# Editing a minibinder against a Rhodococcus SHOCT domain-containing protein

Target sequence: MSTVRATPDNEIAARLAAEFEGHIPKYRIEAVIAGCFADLRGIPAPDLPELGERLARQRLLDLIVRGQDMAIRAREAQLAAQHATDQYIRQVTGGSADDQIADAKALHESGAITAAEFEQLEARALEQKTLRRGEIPSR

Starting binder, 66 residues: PSLEEQFVQYARANGLDVKRVKRVLEVWAINPERNRHLYQAYKDGSITVEQFIKDQLIEYYDDVPA

Predicted complex (target, then binder):
């Protein structure tokens, strides 16, 4: 007999993939399920399907929370970099535009800011130089 | 760049402790069978190296000592 039967793992994977569609990709769900059954090796076979699915669902929910926490950390790091950039601009407003551009270039070369952020800092330094000299009217 | 360097780059870009990220790499290196499905997906090209790094860190970062 070579008929393939649905196993608890296949049925669990299908239910969880449907439940977490759009939140966790299928390859990740399969990895979580495999880890859950590896952790439950001492559990009697009749109890495995229910406990395995329950544990897998709990771990998948935990991954969503941990993923949200990771995204918050990334956003906070991005905002802190933006704030440091804004603080730097305020602190160097009295300095020459050339000094401000040199400092911004150093930040970009170190990886502290992106090329787009560097271009914004460069434009601000040149704008402040223009406004300080009074040669171009403010808007 | 090496896989370790890519983990470190990801940590810096996302506000994570580099020491803790390196401990995640050590945990993975000791027990590669636990991560076999994700590592194979990365090696097969089914996911990017960034996706692999992200998934490893989401799973383990908070579980390793500071």
């Amino acid at each position: 007999m070579s008929t393939v039967r649905a196993t608890p793992d296949n049925e669990i994977a299908a239910r969880l993939a449907a439940e977490f569609e759009g939140h966790i990709p299928k390859y990740r769900i399969e990895a979580v399920i495999a880890g859950c059954f590896a952790d439950l090796r001492g559990i009697p076979a009749p109890d495995l399907p229910e406990l395995g699915e329950r544990l897998a669902r709990q771990r998948l929910l935990d991954l969503i929370v941990r993923g949200q926490d990771m995204a918050i950390r990334a956003r906070e790091a991005q905002l802190a970099a933006q704030h440091a950039t804004d603080q730097y601009i305020r602190q160097v407003t009295g300095g020459s535009a050339d000094d401000q551009i040199a400092d911004a270039k150093a930040l970009h070369e170190s990886g502290a800011i992106t090329a787009a952020e560097f271009e914004q800092l460069e434009a601000r330094a040149l704008e402040q130089k223009t406004l300080r000299r009074g040669e171009i009217p403010s808007r | 760049p090496s896989l370790e360097e890519q983990f470190v780059q990801y940590a810096r870009a996302n506000g994570l402790d580099v020491k803790r990220v390196k401990r995640v790499l050590e945990v993975w290196a000791i027990n590669p069978e636990r991560n076999r499905h994700l590592y194979q997906a990365y090696k097969d090209g089914s996911i990017t190296v960034e996706q692999f790094i992200k998934d490893q860190l989401i799973e383990y970062y908070d579980d390793v000592p500071a």

The site on this SHOCT domain-containing protein is mostly helical. It mixes nonpolar surface (Tyr27, Ala31, Leu63, Met70) with charged side chains (Arg28, Asp39, Arg59, Arg66, Arg73), and the binder meets it mainly with helices 3 and 4. All structures and binding outcomes here are predictions, with no experiment behind them.

Each mutant is made from, and compared with, the best design so far, called the parent sequence. Edited residues always belong to the binder.

## Asn31→Asp

Asn31 lies in a loop, without steady target contact. For predicted binding, is this mutant an upgrade or a downgrade?

Result: Neither; a sideways move, and the parent sequence stays. Asp31 also makes no steady contact, which may be why the added charge matters little. Binder Asp55 gains packing against target Tyr27.

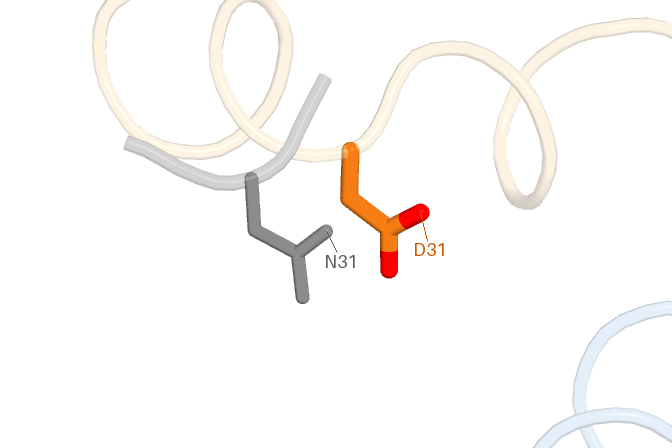
Asn31→Asp, with the old side chain gray and the new one orange; target residues, blue in these close-ups, are too distant to appear. Throughout, dashed lines are the polar contacts of just the one model drawn; the text goes by what most predictions agree on, which may be fewer bonds.

## Leu38→Phe and Ile58→Leu

Leu38, in helix 3, rests against target Tyr27 and Arg28. Ile58, in helix 4, touches target Leu63, Arg66, Gly67 and Met70. With both swapped, does the modelled binder hold on any differently?

Result: Yes, it loses much of its predicted hold, and no reliable binding pose emerges. Both edits preserve hydrophobicity, so shape may be the problem, though either could be responsible.

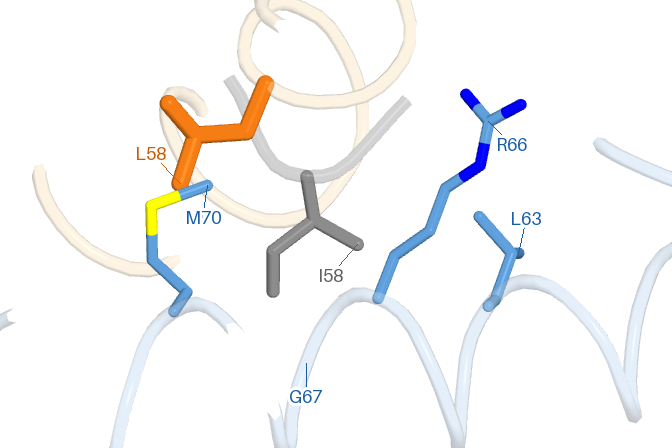
Ile58→Leu, overlaid on the parent's pose, with target Leu63, Arg66, Gly67 and Met70.

## Ile58→Tyr

Here only Ile58 changes, on the target patch around Gly67. What is the predicted consequence for target engagement?

Result: Probably far weaker engagement, with no trustworthy placement of the binder. Glycine lets a neighboring helix approach closely, and the space that fits isoleucine may not accommodate a long aromatic ring.

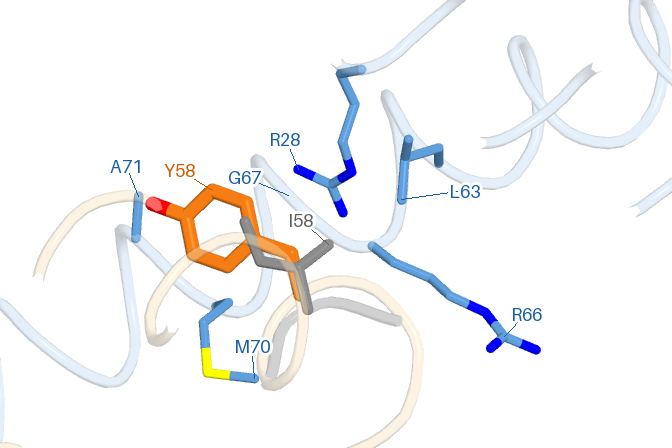
Ile58→Tyr among target Arg28, Leu63, Arg66, Gly67, Met70 and Ala71.

## His37→Ala

His37, in helix 3, leans on target Ala31. Would ordering this mutant be expected to give a better binder?

Result: Yes, a better binder by prediction, and it becomes the parent sequence. Ala37 keeps the Ala31 contact. A methyl group plausibly suits this small nonpolar spot better than a polar ring, and alanine also favors helix formation.

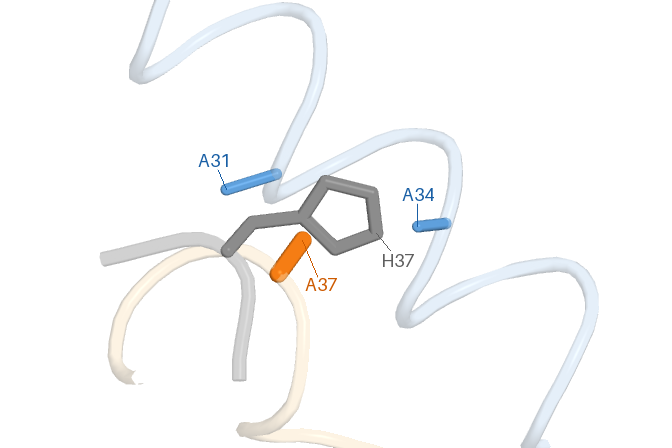
His37→Ala beside target Ala31 and Ala34.

## Trp28→Tyr and Arg36→Lys

Neither Trp28, in a loop, nor Arg36, in helix 3, touches the target consistently. Does this mutant retain less predicted affinity than the parent sequence?

Result: No, it retains about the same, and neither edit is kept. The new side chains also stay off the interface, and preserving aromatic character and positive charge probably limits any disturbance.

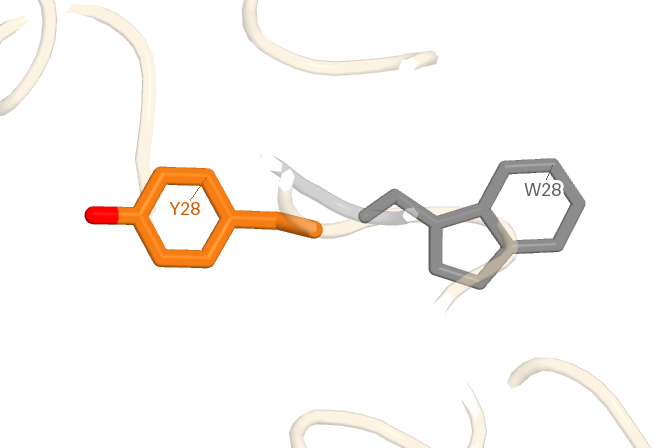
Trp28→Tyr, with the parent overlaid on the mutant's pose and no target residue nearby.

## Trp28→Tyr and Pro32→Ser

Trp28 and Pro32 are both loop residues lacking steady target contact. Is this pair tolerated without loss of predicted affinity?

Result: Yes, and predicted affinity even improves, so both edits enter the parent sequence. Neither new residue engages the target, but binder Arg34 now packs against target Gly35, and binder Asp55 against Tyr27. The loop may be seating helix 3 differently. Neither edit is tested alone, so the credit belongs to the pair.

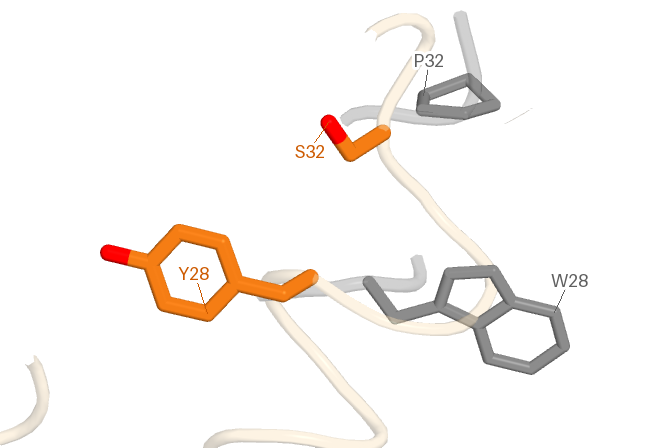
Trp28→Tyr and Pro32→Ser, with no target residue close enough to show.

## Tyr39→Phe

Tyr39 sits in helix 3 and has no lasting target contact. Is removing its hydroxyl a predicted upgrade or downgrade?

Result: A large downgrade, leaving no dependable pose. Target contacts do not explain it; the hydroxyl may support the binder's own fold.

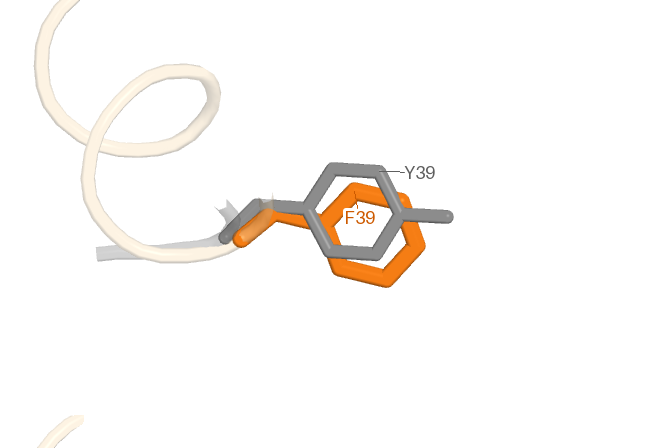
Tyr39→Phe, overlaid on the parent's pose, with no target residue in range.

## Glu33→Trp and Asp62→Gln

Glu33, in helix 3, touches target Ala38 and forms a salt bridge with Arg41. Asp62, in helix 4, pairs with target Arg73. Does swapping both change the predicted hold?

Result: Yes, the hold is predicted to be far weaker, and the binder's position becomes uncertain. Losing two acidic partners for target arginines is a likely cause, although tryptophan's bulk could contribute and the edits cannot be separated.

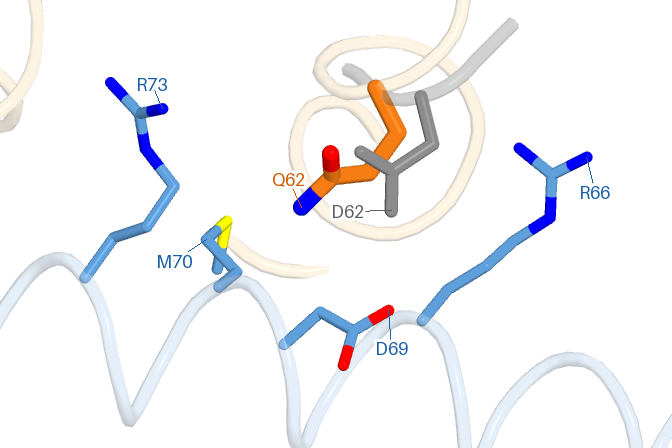
Asp62→Gln near target Arg66, Asp69, Met70 and Arg73.

## Ala29→Pro

Ala29 is a loop residue with no steady target contact. What effect is proline predicted to have on engagement?

Result: Probably stronger engagement, and this mutant becomes the parent sequence. Pro29 stays off the target, while two contacts seen in the starting design return: binder Leu38 with target Arg28, and binder Ile58 with target Leu63. Proline restricts the backbone and may steady the loop in a useful shape.

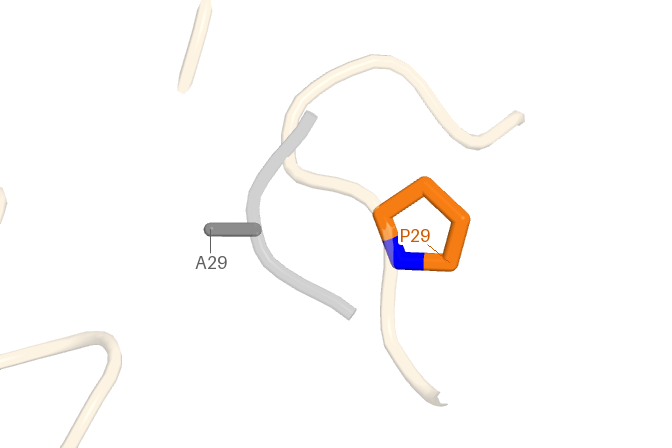
Ala29→Pro, with the parent overlaid on the mutant's pose and no target residue nearby.

## Arg12→Met and Arg34→Lys

Arg12, in helix 1, has no regular target contact. Arg34, in helix 3, packs against target Gly35 and Asp39 and forms a salt bridge with Asp39, close to the like-charged Arg59. Should ordering this mutant yield a better predicted binder?

Result: No, a much worse one. Met12 stays off the target. Lys34 keeps the salt bridge but loses the packing, and binder Glu33 and Leu38 stop packing on target Ala38 and Arg28, respectively. Arginine's broad, flat tip may supply more than charge, though Met12 could share the blame.

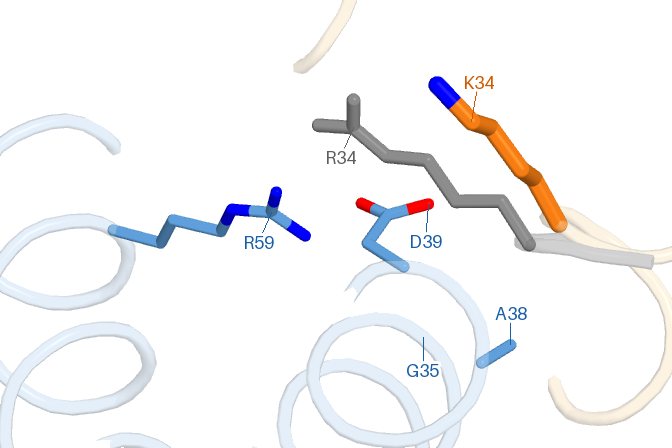
Arg34→Lys with target Gly35, Ala38, Asp39 and Arg59.

## Leu38→His and Tyr61→Asp

Leu38 contacts target Tyr27 and Arg28, while Tyr61, in helix 4, lies against target Arg73. Does this mutant retain less computed affinity?

Result: Yes, far less, and no convincing pose remains. Both edits put more polar groups at packing positions. Aspartate could in principle pair with Arg73, but lacks tyrosine's broad surface. Either edit may account for the loss.

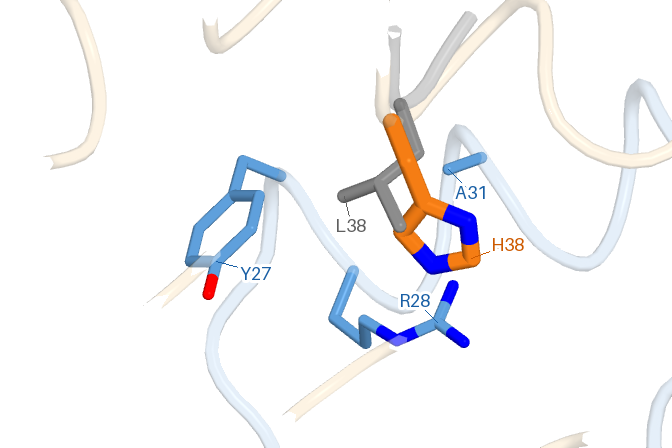
Leu38→His, overlaid on the parent's pose, with target Tyr27, Arg28 and Ala31.

## Arg34→Asn

Arg34 lies on target Gly35 and pairs with Asp39, near the target's positive Arg59. Is a neutral replacement tolerated without loss of predicted affinity?

Result: No, predicted affinity falls sharply. Asn34 only grazes target Gly35, Ala38 and Asp39, and the binder's Leu38 and Ile58 lose touch with Arg28 and Leu63, respectively. Arginine's reach and salt bridge apparently outweigh any repulsion from Arg59.

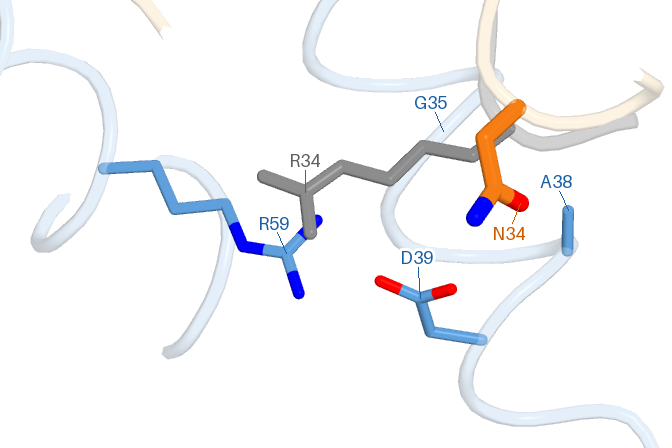
Arg34→Asn facing target Gly35, Ala38, Asp39 and Arg59.

## Leu16→Tyr

Leu16, in the loop after helix 1, nestles against target Met70. In predicted binding, is tyrosine an upgrade or a downgrade?

Result: A large downgrade. Tyr16 reaches both Met70 and Arg73, but binder Tyr61 loses Arg73, and binder Arg34 and Leu38 lose their packing on Gly35 and Arg28, respectively. The larger ring may crowd Tyr61 and shift the whole binder.

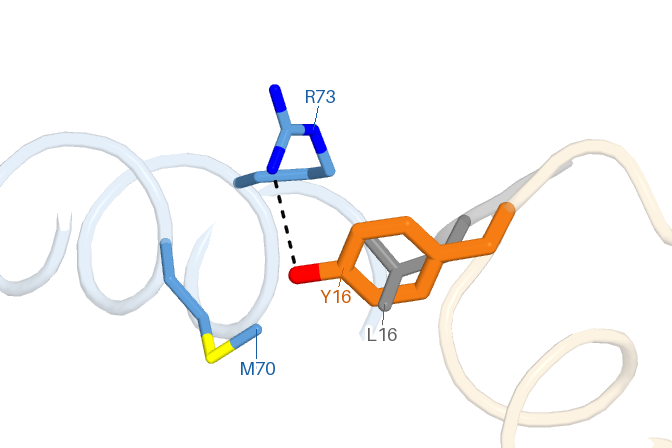
Leu16→Tyr beside target Met70 and Arg73.

## Glu33→Lys and Asp55→Asn

Glu33 touches target Ala38 and pairs with Arg41. Asp55, in helix 4, hydrogen-bonds to target Tyr27 and packs against Arg28. With these swaps, does the modelled hold differ?

Result: Yes, it weakens greatly, with no credible pose. Lys33 would put a positive charge near Arg41, and Asn55 removes a negative one beside Arg28. Either or both could be costly.

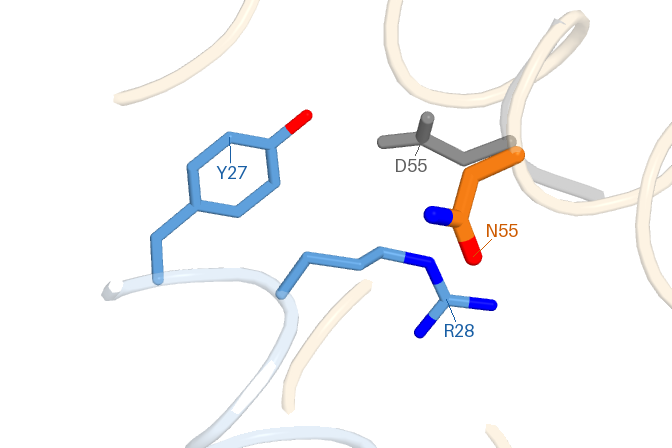
Asp55→Asn, overlaid on the parent's pose, with target Tyr27 and Arg28.

## Gln51→Tyr

Gln51, in helix 4, makes a hydrogen bond to target Tyr27. What follows for predicted engagement?

Result: Probably much weaker engagement; the binder cannot be placed with confidence. Tyrosine can hydrogen-bond too, but its rigid ring may be unable to reproduce the geometry of glutamine's flexible amide.

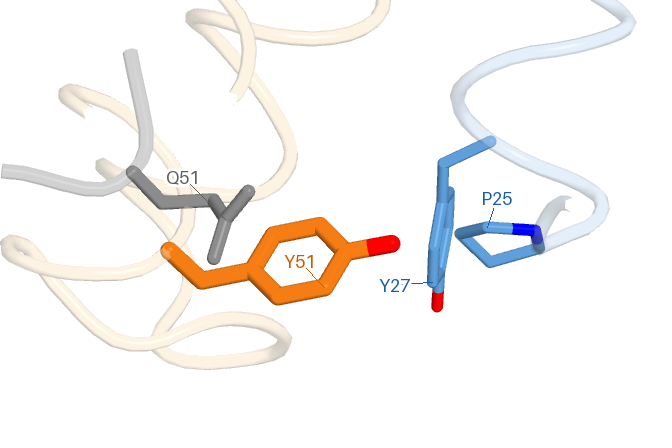
Gln51→Tyr near target Pro25 and Tyr27.

## Tyr28→Asn and Asn31→Asp

Tyr28 and Asn31 are loop residues without steady target contacts. Would ordering this mutant bring a better binder, by prediction?

Result: No, a roughly equivalent one, so the parent sequence stays. Both replacements remain off the interface, and the outcome suggests that position 28 need not be aromatic.

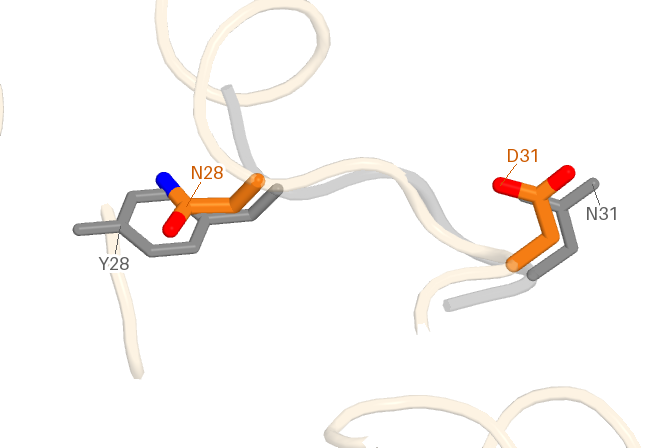
Tyr28→Asn and Asn31→Asp, with no target residue close enough to draw.

## The best design and what the target wants

The best design carries Trp28→Tyr, Ala29→Pro, Pro32→Ser and His37→Ala. It is predicted to bind far better than the starting binder, with a confidently modelled interface.

Final sequence: PSLEEQFVQYARANGLDVKRVKRVLEVYPINSERNRALYQAYKDGSITVEQFIKDQLIEYYDDVPA

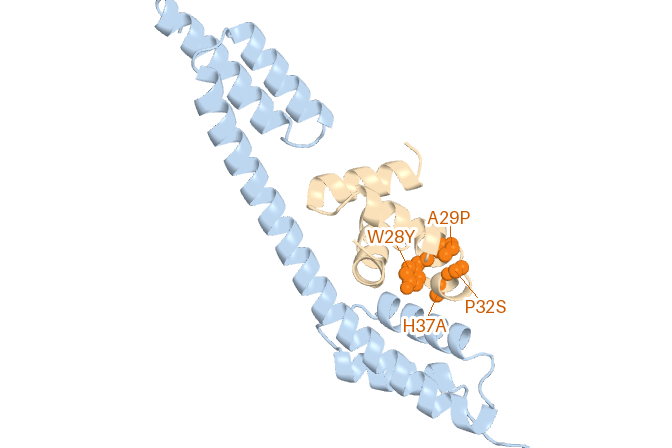
The final complex, with the target pale blue, the binder pale orange and the side chains changed from the start as orange spheres.

The predictions favor closely fitting nonpolar side chains on the binder: small Ala37 against target Ala31, Leu38 against Tyr27 and Arg28, Leu16 against Met70, and branched Ile58 on the patch around Gly67. Binder Asn14, Ile47 and Tyr61 add packing on target Ala74, Tyr27 and Arg73, respectively.

The favored design meets the target's arginines with acids: binder Glu33 with Arg41, Glu59 with Arg28, Asp62 with Arg73, and Asp63 with Arg66. Positions 33 and 62 are changed only in paired edits, and 59 and 63 are untested. Binder position 34 appears to need arginine's length and charge opposite target Asp39, while binder Gln51 and Asp55 supply hydrogen bonds to target Tyr27.

The predictions argue against tyrosine at binder positions 16, 51 and 58, against shortening Arg34, and against removing the hydroxyl of Tyr39. They leave room for change in the loop spanning positions 28 to 32, where edits can improve predicted binding without touching the target.